Side-chain replacements in a minibinder against FlhD

A lone phenylalanine, set in a methionine-rich stretch of helix, is the most distinctive residue at this site on FlhD, a flagellar transcriptional regulator from Burkholderiaceae. The binder is a 68-residue miniprotein with three helices. All structures here are models, and every effect on binding is calculated rather than measured.

Target sequence: MSATSDMLDEIREVNLSYLLFAQHLLREDKPMGMFRMGISDQLADVIASLSLAQTVKLAASNQMLCRFRFDDHTVLSALADKGKASAVAQAHSALLMASQPVGQIG

Starting binder: SPELSEEEILKQQIEIAKEVLKEYSERYGFEFDEDDEEYMKEAAEIIEEKFFGKHSKETIEWIKKIVN

Backbone model:
Amino acid sequence: MSATSDMLDEIREVNLSYLLFAQHLLREDKPMGMFRMGISDQLADVIASLSLAQTVKLAASNQMLCRFRFDDHTVLSALADKGKASAVAQAHSALLMASQPVGQIG
Amino acid sequence: SPELSEEEILKQQIEIAKEVLKEYSERYGFEFDEDDEEYMKEAAEIIEEKFFGKHSKETIEWIKKIVN
């Protein structure tokens, strides 16, 4: 088999493993499965309900079904910071207070 | 999901957001106030839009066509 054909087969194998694992996560704990997979409630219901044959059919693609989620980390960190002053934000606020008399700034 | 009211859907989304933020905060060592209702509503909406709601009705319909 050509190297290109082997690579496409490997992509489909990864897609299948991804979907089967997603189904497992969603059946074990739907809310956290949704978060770990980065999918909506509606999509989660569809994926969790697929038969094996349907899952294989969906996995048959020349593109990876999953994406890198590096931006998710940035969003979640910002949300955590908003809910409570982060160590960085707290340190920054303390430095501002120590360097400026209260009330003269505004 | 079952046929839920908008209020029930938001409440469910807030519970999911609490679990997500708790795990994330524990893993990376920062805190948030899960009892701050306005914050939790905003967080749940952002998490839904950024992570969950982007799998559109069009995507759902496509999947159903592919597997059937």
């Amino acid at each position: 088999m050509s190297a290109t054909s082997d690579m496409l087969d490997e992509i489909r194998e990864v897609n299948l493993s991804y979907l089967l694992f997603a189904q497992h996560l969603l059946r074990e704990d739907k809310p956290m499965g949704m978060f770990r997979m980065g999918i909506s409630d509606q999509l989660a219901d569809v994926i969790a309900s697929l038969s094996l044959a349907q899952t294989v059919k969906l996995a048959a693609s020349n593109q990876m079904l999953c994406r890198f989620r590096f931006d998710d980390h940035t969003v979640l960190s910002a949300l955590a910071d908003k809910g409570k002053a982060s160590a960085v934000a707290q340190a920054h606020s303390a430095l501002l207070m120590a360097s400026q008399p209260v009330g003269q700034i505004g | 999901s079952p046929e839920l009211s908008e209020e029930e859907i938001l409440k469910q989304q807030i519970e999911i957001a609490k679990e997500v933020l708790k795990e994330y905060s524990e893993r990376y060592g920062f805190e948030f106030d899960e009892d701050d209702e306005e914050y939790m509503k905003e967080a749940a909406e952002i998490i839904e839009e950024k992570f969950f709601g982007k799998h559109s009705k069009e995507t759902i319909e496509w999947i159903k066509k592919i597997v059937n």

At the start, binder helix 1 runs past target Pro31, Met32 and Phe35 to His73, helix 2 lies along target Val75, Leu76 and Leu79, and helix 3 covers target Leu43, Val46 and Leu58. Each mutant is compared with the reference, the best design up to that point. Replacements are always in the binder.

The first mutant combines Glu23Asp in helix 1 with Phe51Tyr in helix 2, and it underperforms in silico. In the reference, Glu23 forms a salt bridge with target Arg36, while Phe51 rests against target Asp72, Val75 and Leu76. The mutant cannot be placed reliably. A shorter acid may fall short of the arginine, or a hydroxyl may suit the largely nonpolar patch poorly, but the two effects are not separable.

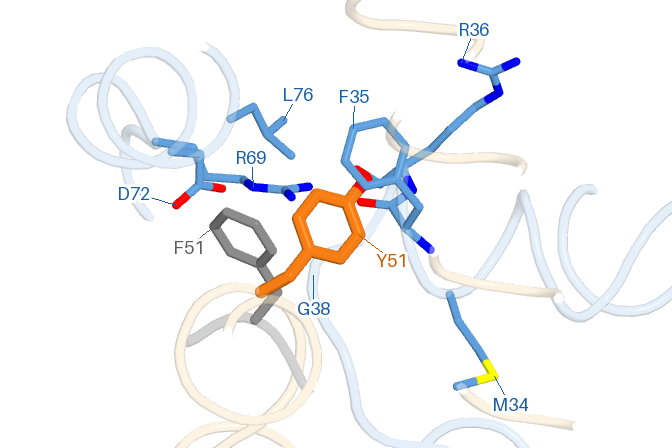
Phe51Tyr laid onto the reference pose near target Phe35, Asp72 and Leu76, with the old side chain gray, the new one orange and target residues blue. Only one of the repeated predictions is pictured each time, with dashes for its possible hydrogen bonds; some don't hold up in repeat predictions, and the text doesn't count them.

Asn68Ser, at the binder's C-terminus, leaves predicted binding about the same. The asparagine's hydrogen bond to target Gln54 gives way to one from the serine's backbone to target Lys57. Elsewhere, binder Tyr24 loosens its hold on target His73 and touches target Phe35, and binder Glu42 pairs with target Lys82. Gains and losses appear to balance, and Asn68 stays.

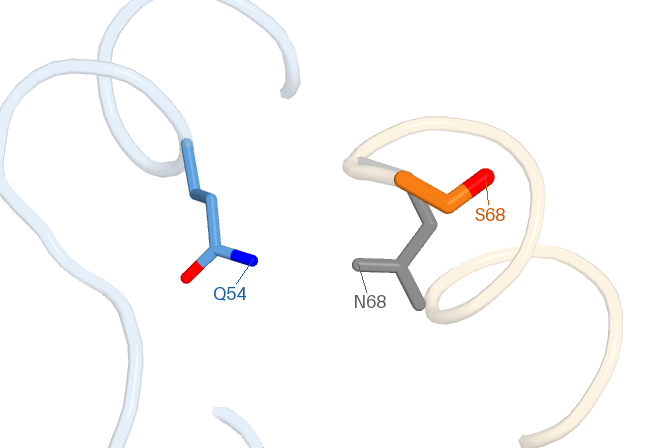
Asn68Ser beside target Gln54.

Tyr28Ser with Asn68Phe is predicted to bind more weakly. Tyr28, in helix 1, lies against target His73 in the reference, and Asn68 hydrogen-bonds to target Gln54. The mutant gives up an aromatic ring at one position and a polar group at the other, but without a dependable model of the complex, neither can be singled out.

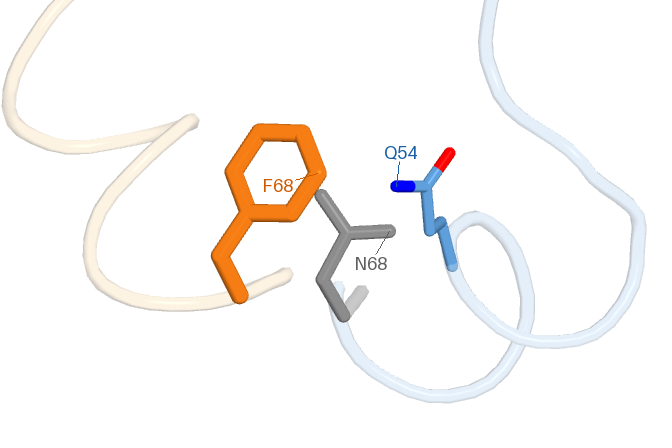
Asn68Phe beside target Gln54.

Asp33Ala, in the loop after helix 1, underperforms in silico. Asp33 has no consistent contact with the target, and the mutant's placement is uncertain, so the contacts offer no explanation. Aspartate often steadies turns by hydrogen-bonding to nearby backbone, which is one possible role here.

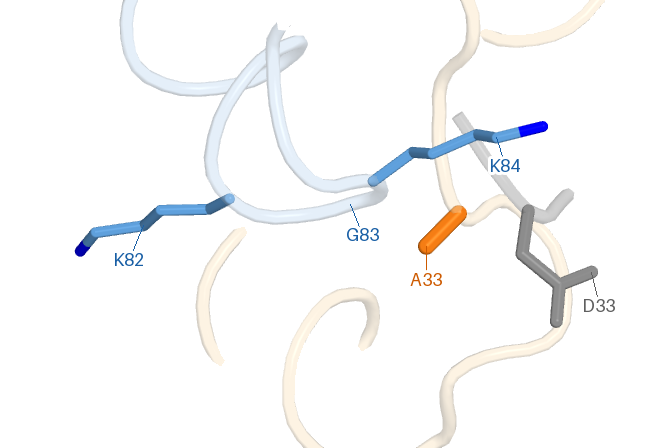
Asp33Ala laid onto the reference pose, with target Lys82, Gly83 and Lys84.

Weaker binding is also predicted for Glu23Leu with Ile47Leu. Leucine cannot make Glu23's salt bridge to target Arg36. In helix 2, Ile47 sits against target Leu76 and Leu79, where moving the side chain's branch point could disturb the fit. No trustworthy pose emerges to show which matters more.

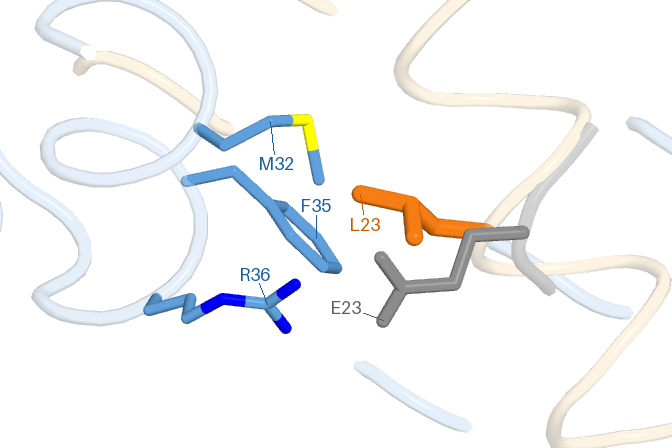
Glu23Leu laid onto the reference pose, with target Met32, Phe35 and Arg36.

Tyr28Ile with Glu31Lys performs on a par with the reference in silico and is not kept. Ile28 loses the tyrosine's contact with target His73. In the following loop, Glu31 only grazes target Ala80, and Lys31 finds no lasting partner. The ring at 28 and the charge at 31 both seem dispensable, at least when changed together.

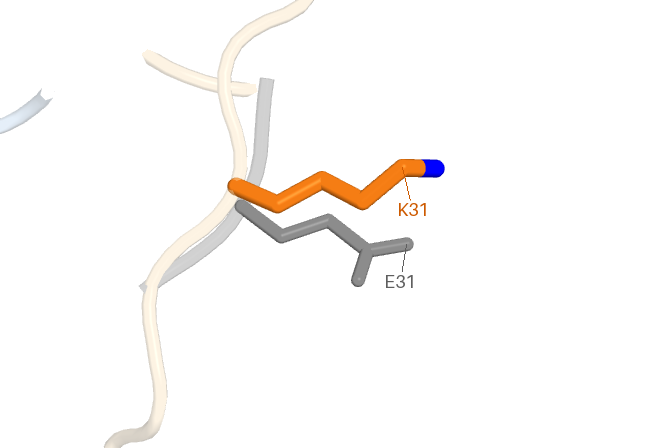
Glu31Lys with the old binder laid onto the new pose, and no target residue near enough to draw.

The helix 1 mutant carrying Ile16Trp and Tyr24Phe underperforms in silico. In the reference, Ile16 touches target Pro31, while Tyr24 hydrogen-bonds to target His73 and Ser77 and leans on target Leu76. The mutant has no well-defined binding mode. Tryptophan may be too bulky beside the proline, and phenylalanine lacks the hydrogen-bonding hydroxyl; either could be responsible.

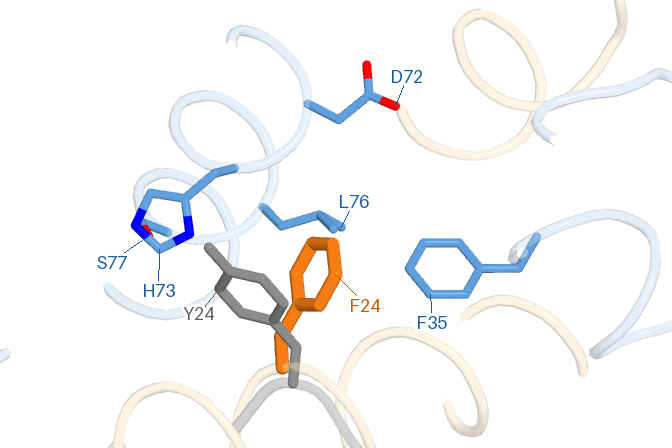
Tyr24Phe laid onto the reference pose, with target His73, Leu76 and Ser77.

Phe30Val with Glu31Gln, both in the loop after helix 1, is predicted to bind more weakly. Phe30 covers target Ala80, which Glu31 merely brushes, and the mutant does not settle convincingly on the target. Since position 31 tolerates lysine in an earlier mutant, losing the large ring at 30 is the likelier cause, though it is not tested alone.

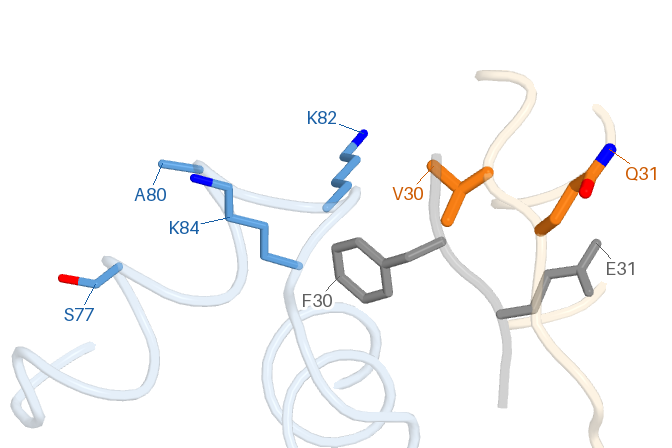
Phe30Val and Glu31Gln near target Ser77, Ala80, Lys82 and Lys84.

Phe51Ile outperforms the reference in silico by a wide margin. The isoleucine keeps the phenylalanine's contacts with target Asp72, Val75 and Leu76 and adds one with target Phe35, while binder Glu42 gains a salt bridge to target Lys82. A compact aliphatic group probably fits between these target helices more easily than a rigid ring. This mutant becomes the reference.

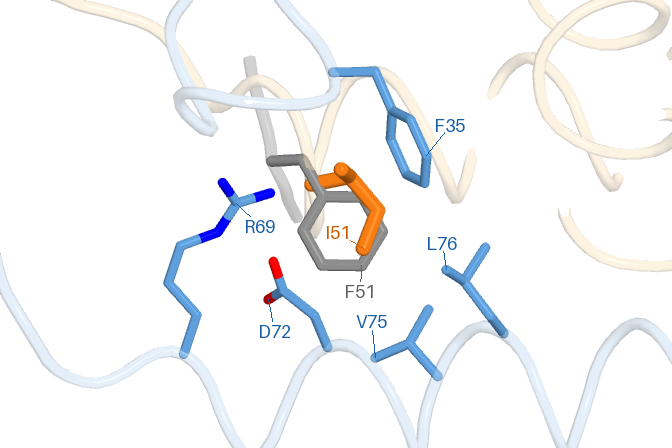
Phe51Ile among target Phe35, Asp72, Val75 and Leu76.

Gln12Thr in helix 1 with Glu48Asp in helix 2 is predicted to bind far more weakly. Neither original residue contacts the target consistently, and the mutant cannot be positioned with confidence. Both new residues are poorer helix formers than the old, so the cost may arise within the binder.

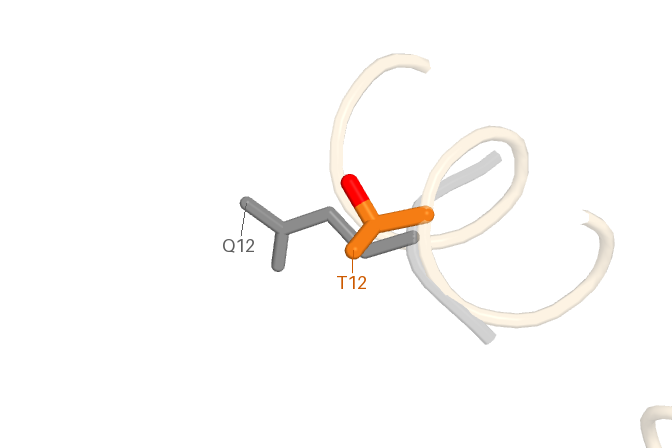
Gln12Thr laid onto the reference pose, with no target residue near enough to draw.

Glu48Asp alone also underperforms heavily in silico, again without a reliable pose. It is therefore enough to produce a loss like the previous one, leaving the effect of Gln12Thr unknown. With Glu48 making no stable target contact in this reference, the contacts do not say why.

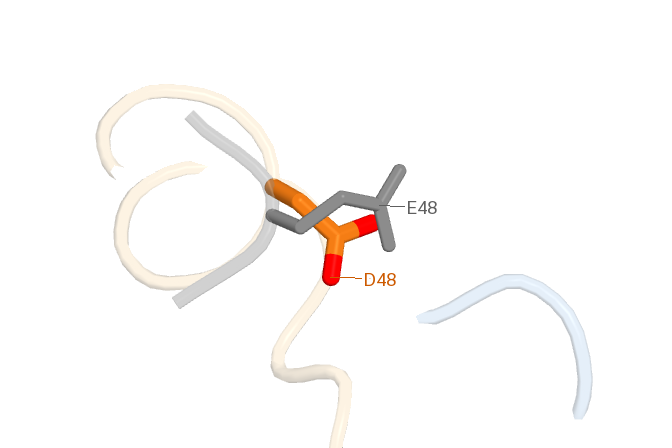
Glu48Asp laid onto the reference pose, with no target residue within drawing range.

Ile16Ala with Glu19Leu, in helix 1, is predicted to bind more tightly. Ala16 keeps the contact with target Pro31 and adds target Met34. Glu19 touches target Met32 but lies near the like charge of target Asp29; Leu19 sheds that charge and spans target Met32 and Phe35. The binder shifts, bringing its Gln12 against target Lys30 and Pro31, while its Glu23 loses the salt bridge to target Arg36 and its Ile51 leaves target Phe35 and Asp72. Better nonpolar matching plausibly explains the gain, although the credit belongs to the pair. Both replacements enter the reference.

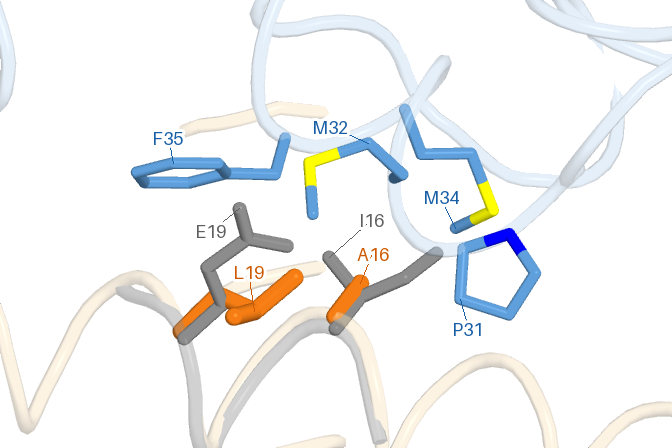
Ile16Ala and Glu19Leu with the old binder laid onto the new pose, beside target Pro31, Met32, Met34 and Phe35.

Far weaker binding is predicted for Glu48Gln with Ile51Arg, in helix 2. In the shifted reference, Glu48 lies against target Ser40 and Asp41 and hydrogen-bonds to the latter's backbone, despite their like charges. Ile51 touches target Val75. The mutant yields no credible pose. Glutamine could still hydrogen-bond, so suspicion falls on the long, charged arginine in a nonpolar spot, without proof.

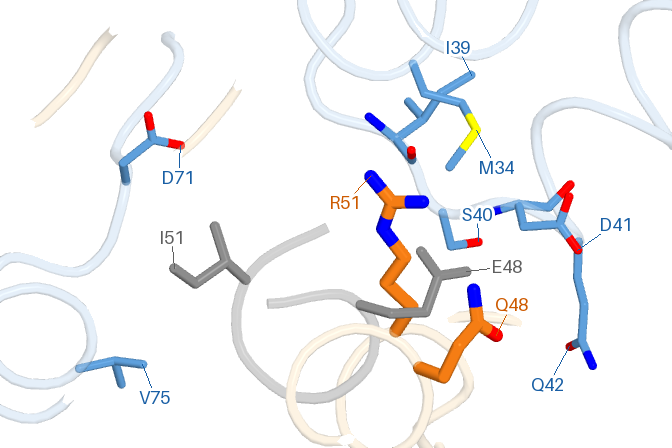
Glu48Gln and Ile51Arg laid onto the reference pose, with target Ser40, Asp41, Asp71 and Val75.

Tyr39Ser with Ala43Ile, also in helix 2, underperforms severely in silico. Tyr39 hydrogen-bonds to the backbone of target Leu79 and lies over target Gly83, while Ala43 just reaches target Leu79. In the mutant the binder moves: Ser39 skims target Val88, Ile43 meets target Ala91 and Leu95, and binder Gln12 loses target Lys30. Removing the tyrosine, adding bulk at 43, or both may dislodge the helix, and the new nonpolar contacts do not compensate.

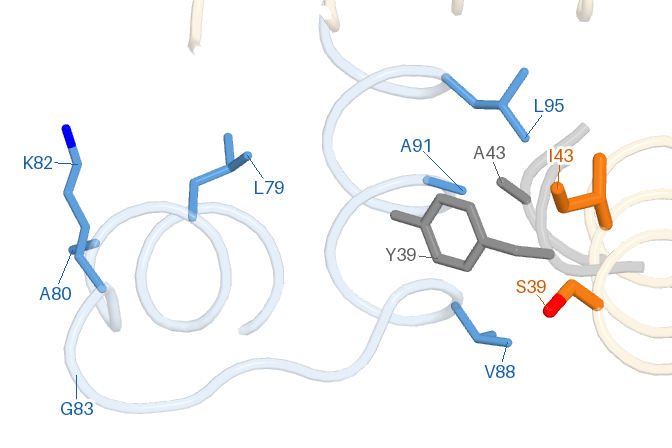
Tyr39Ser and Ala43Ile, with target Leu79, Gly83, Val88, Ala91 and Leu95.

Glu48Asp, now made in the shifted reference, leaves predicted binding essentially unchanged. Asp48 retains the contact with target Ser40 and the hydrogen bond to the backbone of target Asp41, and no longer sits close to that residue's charge. Binder Ile51 regains target Asp72, while binder Phe52 loses a backbone hydrogen bond to target Ser40. Glu48 stays. The contrast with the earlier heavy loss shows that a replacement's effect can depend on the design around it.

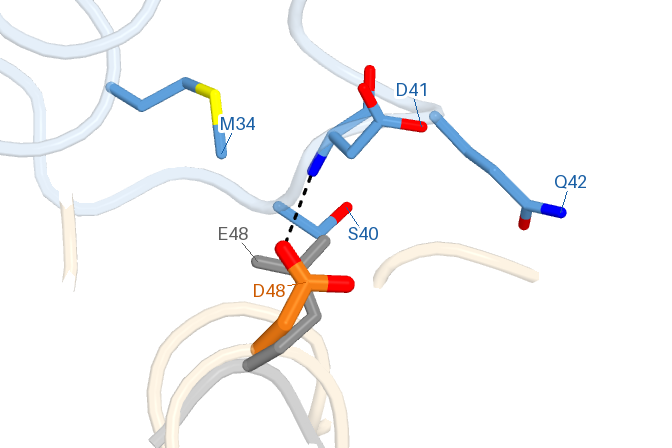
Glu48Asp beside target Ser40, Asp41 and Gln42.

Ala16Gly with Ile47His is predicted to bind much more weakly. In the reference, Ala16 meets target Pro31 and Met34, and Ile47 meets target Leu79; the mutant's position is unresolved. Glycine removes the methyl group and tends to loosen a helix, while histidine brings a polar ring to a leucine surface. Both could contribute.

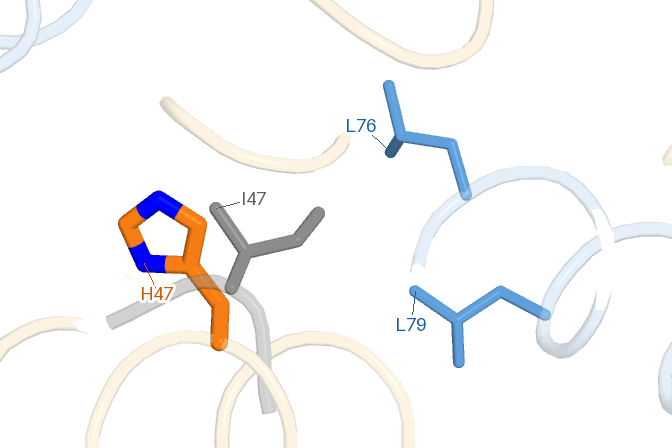
Ile47His laid onto the reference pose, with target Leu76 and Leu79.

Leu4Arg with Thr59Ile outperforms the reference in silico. Position 4, in the N-terminal loop, makes only glancing contact with target Lys30 before and after. Position 59, in helix 3, stays against target Leu43, where isoleucine is a more natural partner than polar threonine. Binder Gln12 loses target Lys30, and binder Glu48 is no longer close to the charge of target Asp41. Improved packing at 59 is a reasonable but unisolated explanation, and both replacements are carried forward.

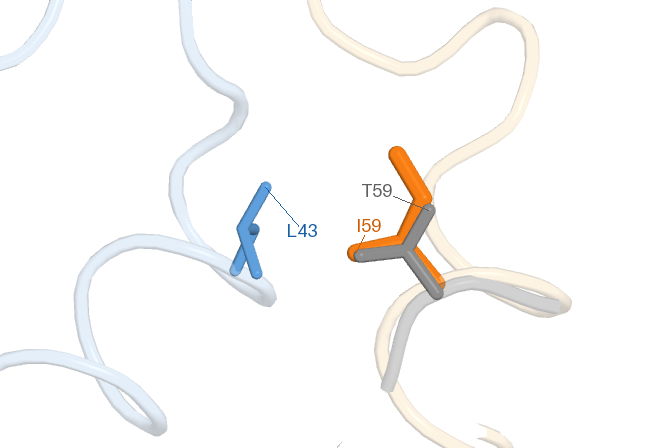
Thr59Ile beside target Leu43.

Ala16Leu with Ile51Leu roughly matches the reference in silico and is not kept. Leu16 retains target Met34 and trades target Pro31 for Phe35. Leu51 keeps target Val75 but lacks the isoleucine's contacts with target Asp71 and Asp72. Binder Phe52 exchanges target Met34 for Arg69. Both positions seem to allow some variety among aliphatic residues, unless the effects cancel.

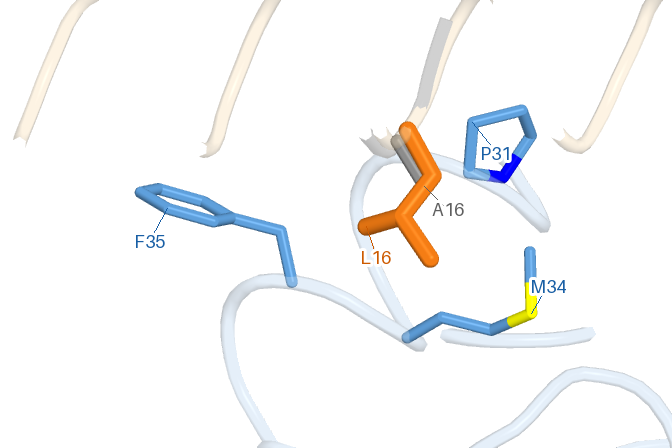
Ala16Leu beside target Pro31, Met34 and Phe35.

The best design overall carries Leu4Arg, Ile16Ala, Glu19Leu, Phe51Ile and Thr59Ile. It is predicted to bind far more tightly than the starting binder, with a confidently modelled interface.

Final binder: SPERSEEEILKQQIEAAKLVLKEYSERYGFEFDEDDEEYMKEAAEIIEEKIFGKHSKEIIEWIKKIVN

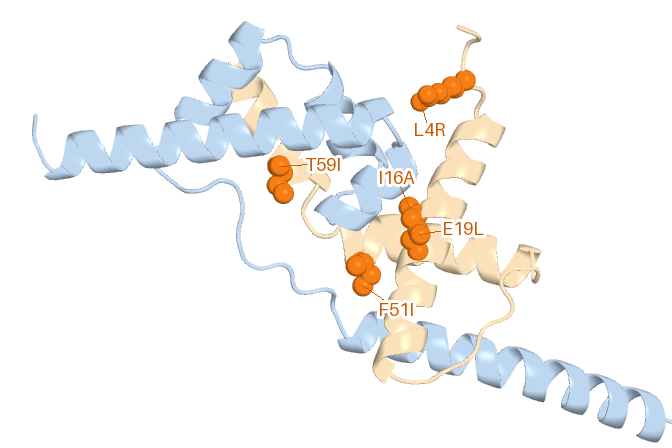
The final complex, with the target pale blue, the binder pale orange and side chains that differ from the start as orange spheres.

The predictions favor a largely nonpolar interface across all three binder helices. Target Pro31, Met32, Met34 and Phe35 suit alanine or leucine at binder position 16 and leucine at 19, with binder Val20 and Phe52 alongside. Target Val75 suits an aliphatic residue at 51, where isoleucine gives the clearest single gain. Binder Tyr24, Phe30, Ile46 and Ile47 cover target Leu76, Leu79 and Ala80, and Tyr39 hydrogen-bonds to the backbone there. In helix 3, isoleucines at 59, 60, 63 and 66 line target Leu43, Val46 and Leu58, although only 59 is varied. Polar contacts complete the model, including binder Glu42 with target Lys82 and binder Glu48 with the backbone of target Asp41.

The predictions disfavor removing Asp33 and, in one background, shortening Glu48, even though neither touches the target consistently in those references. On the weaker evidence of paired replacements, they also argue against glycine or tryptophan at 16, histidine at 47, tyrosine or arginine at 51, added bulk at 43, and shrinking the aromatic residues at 30 and 39.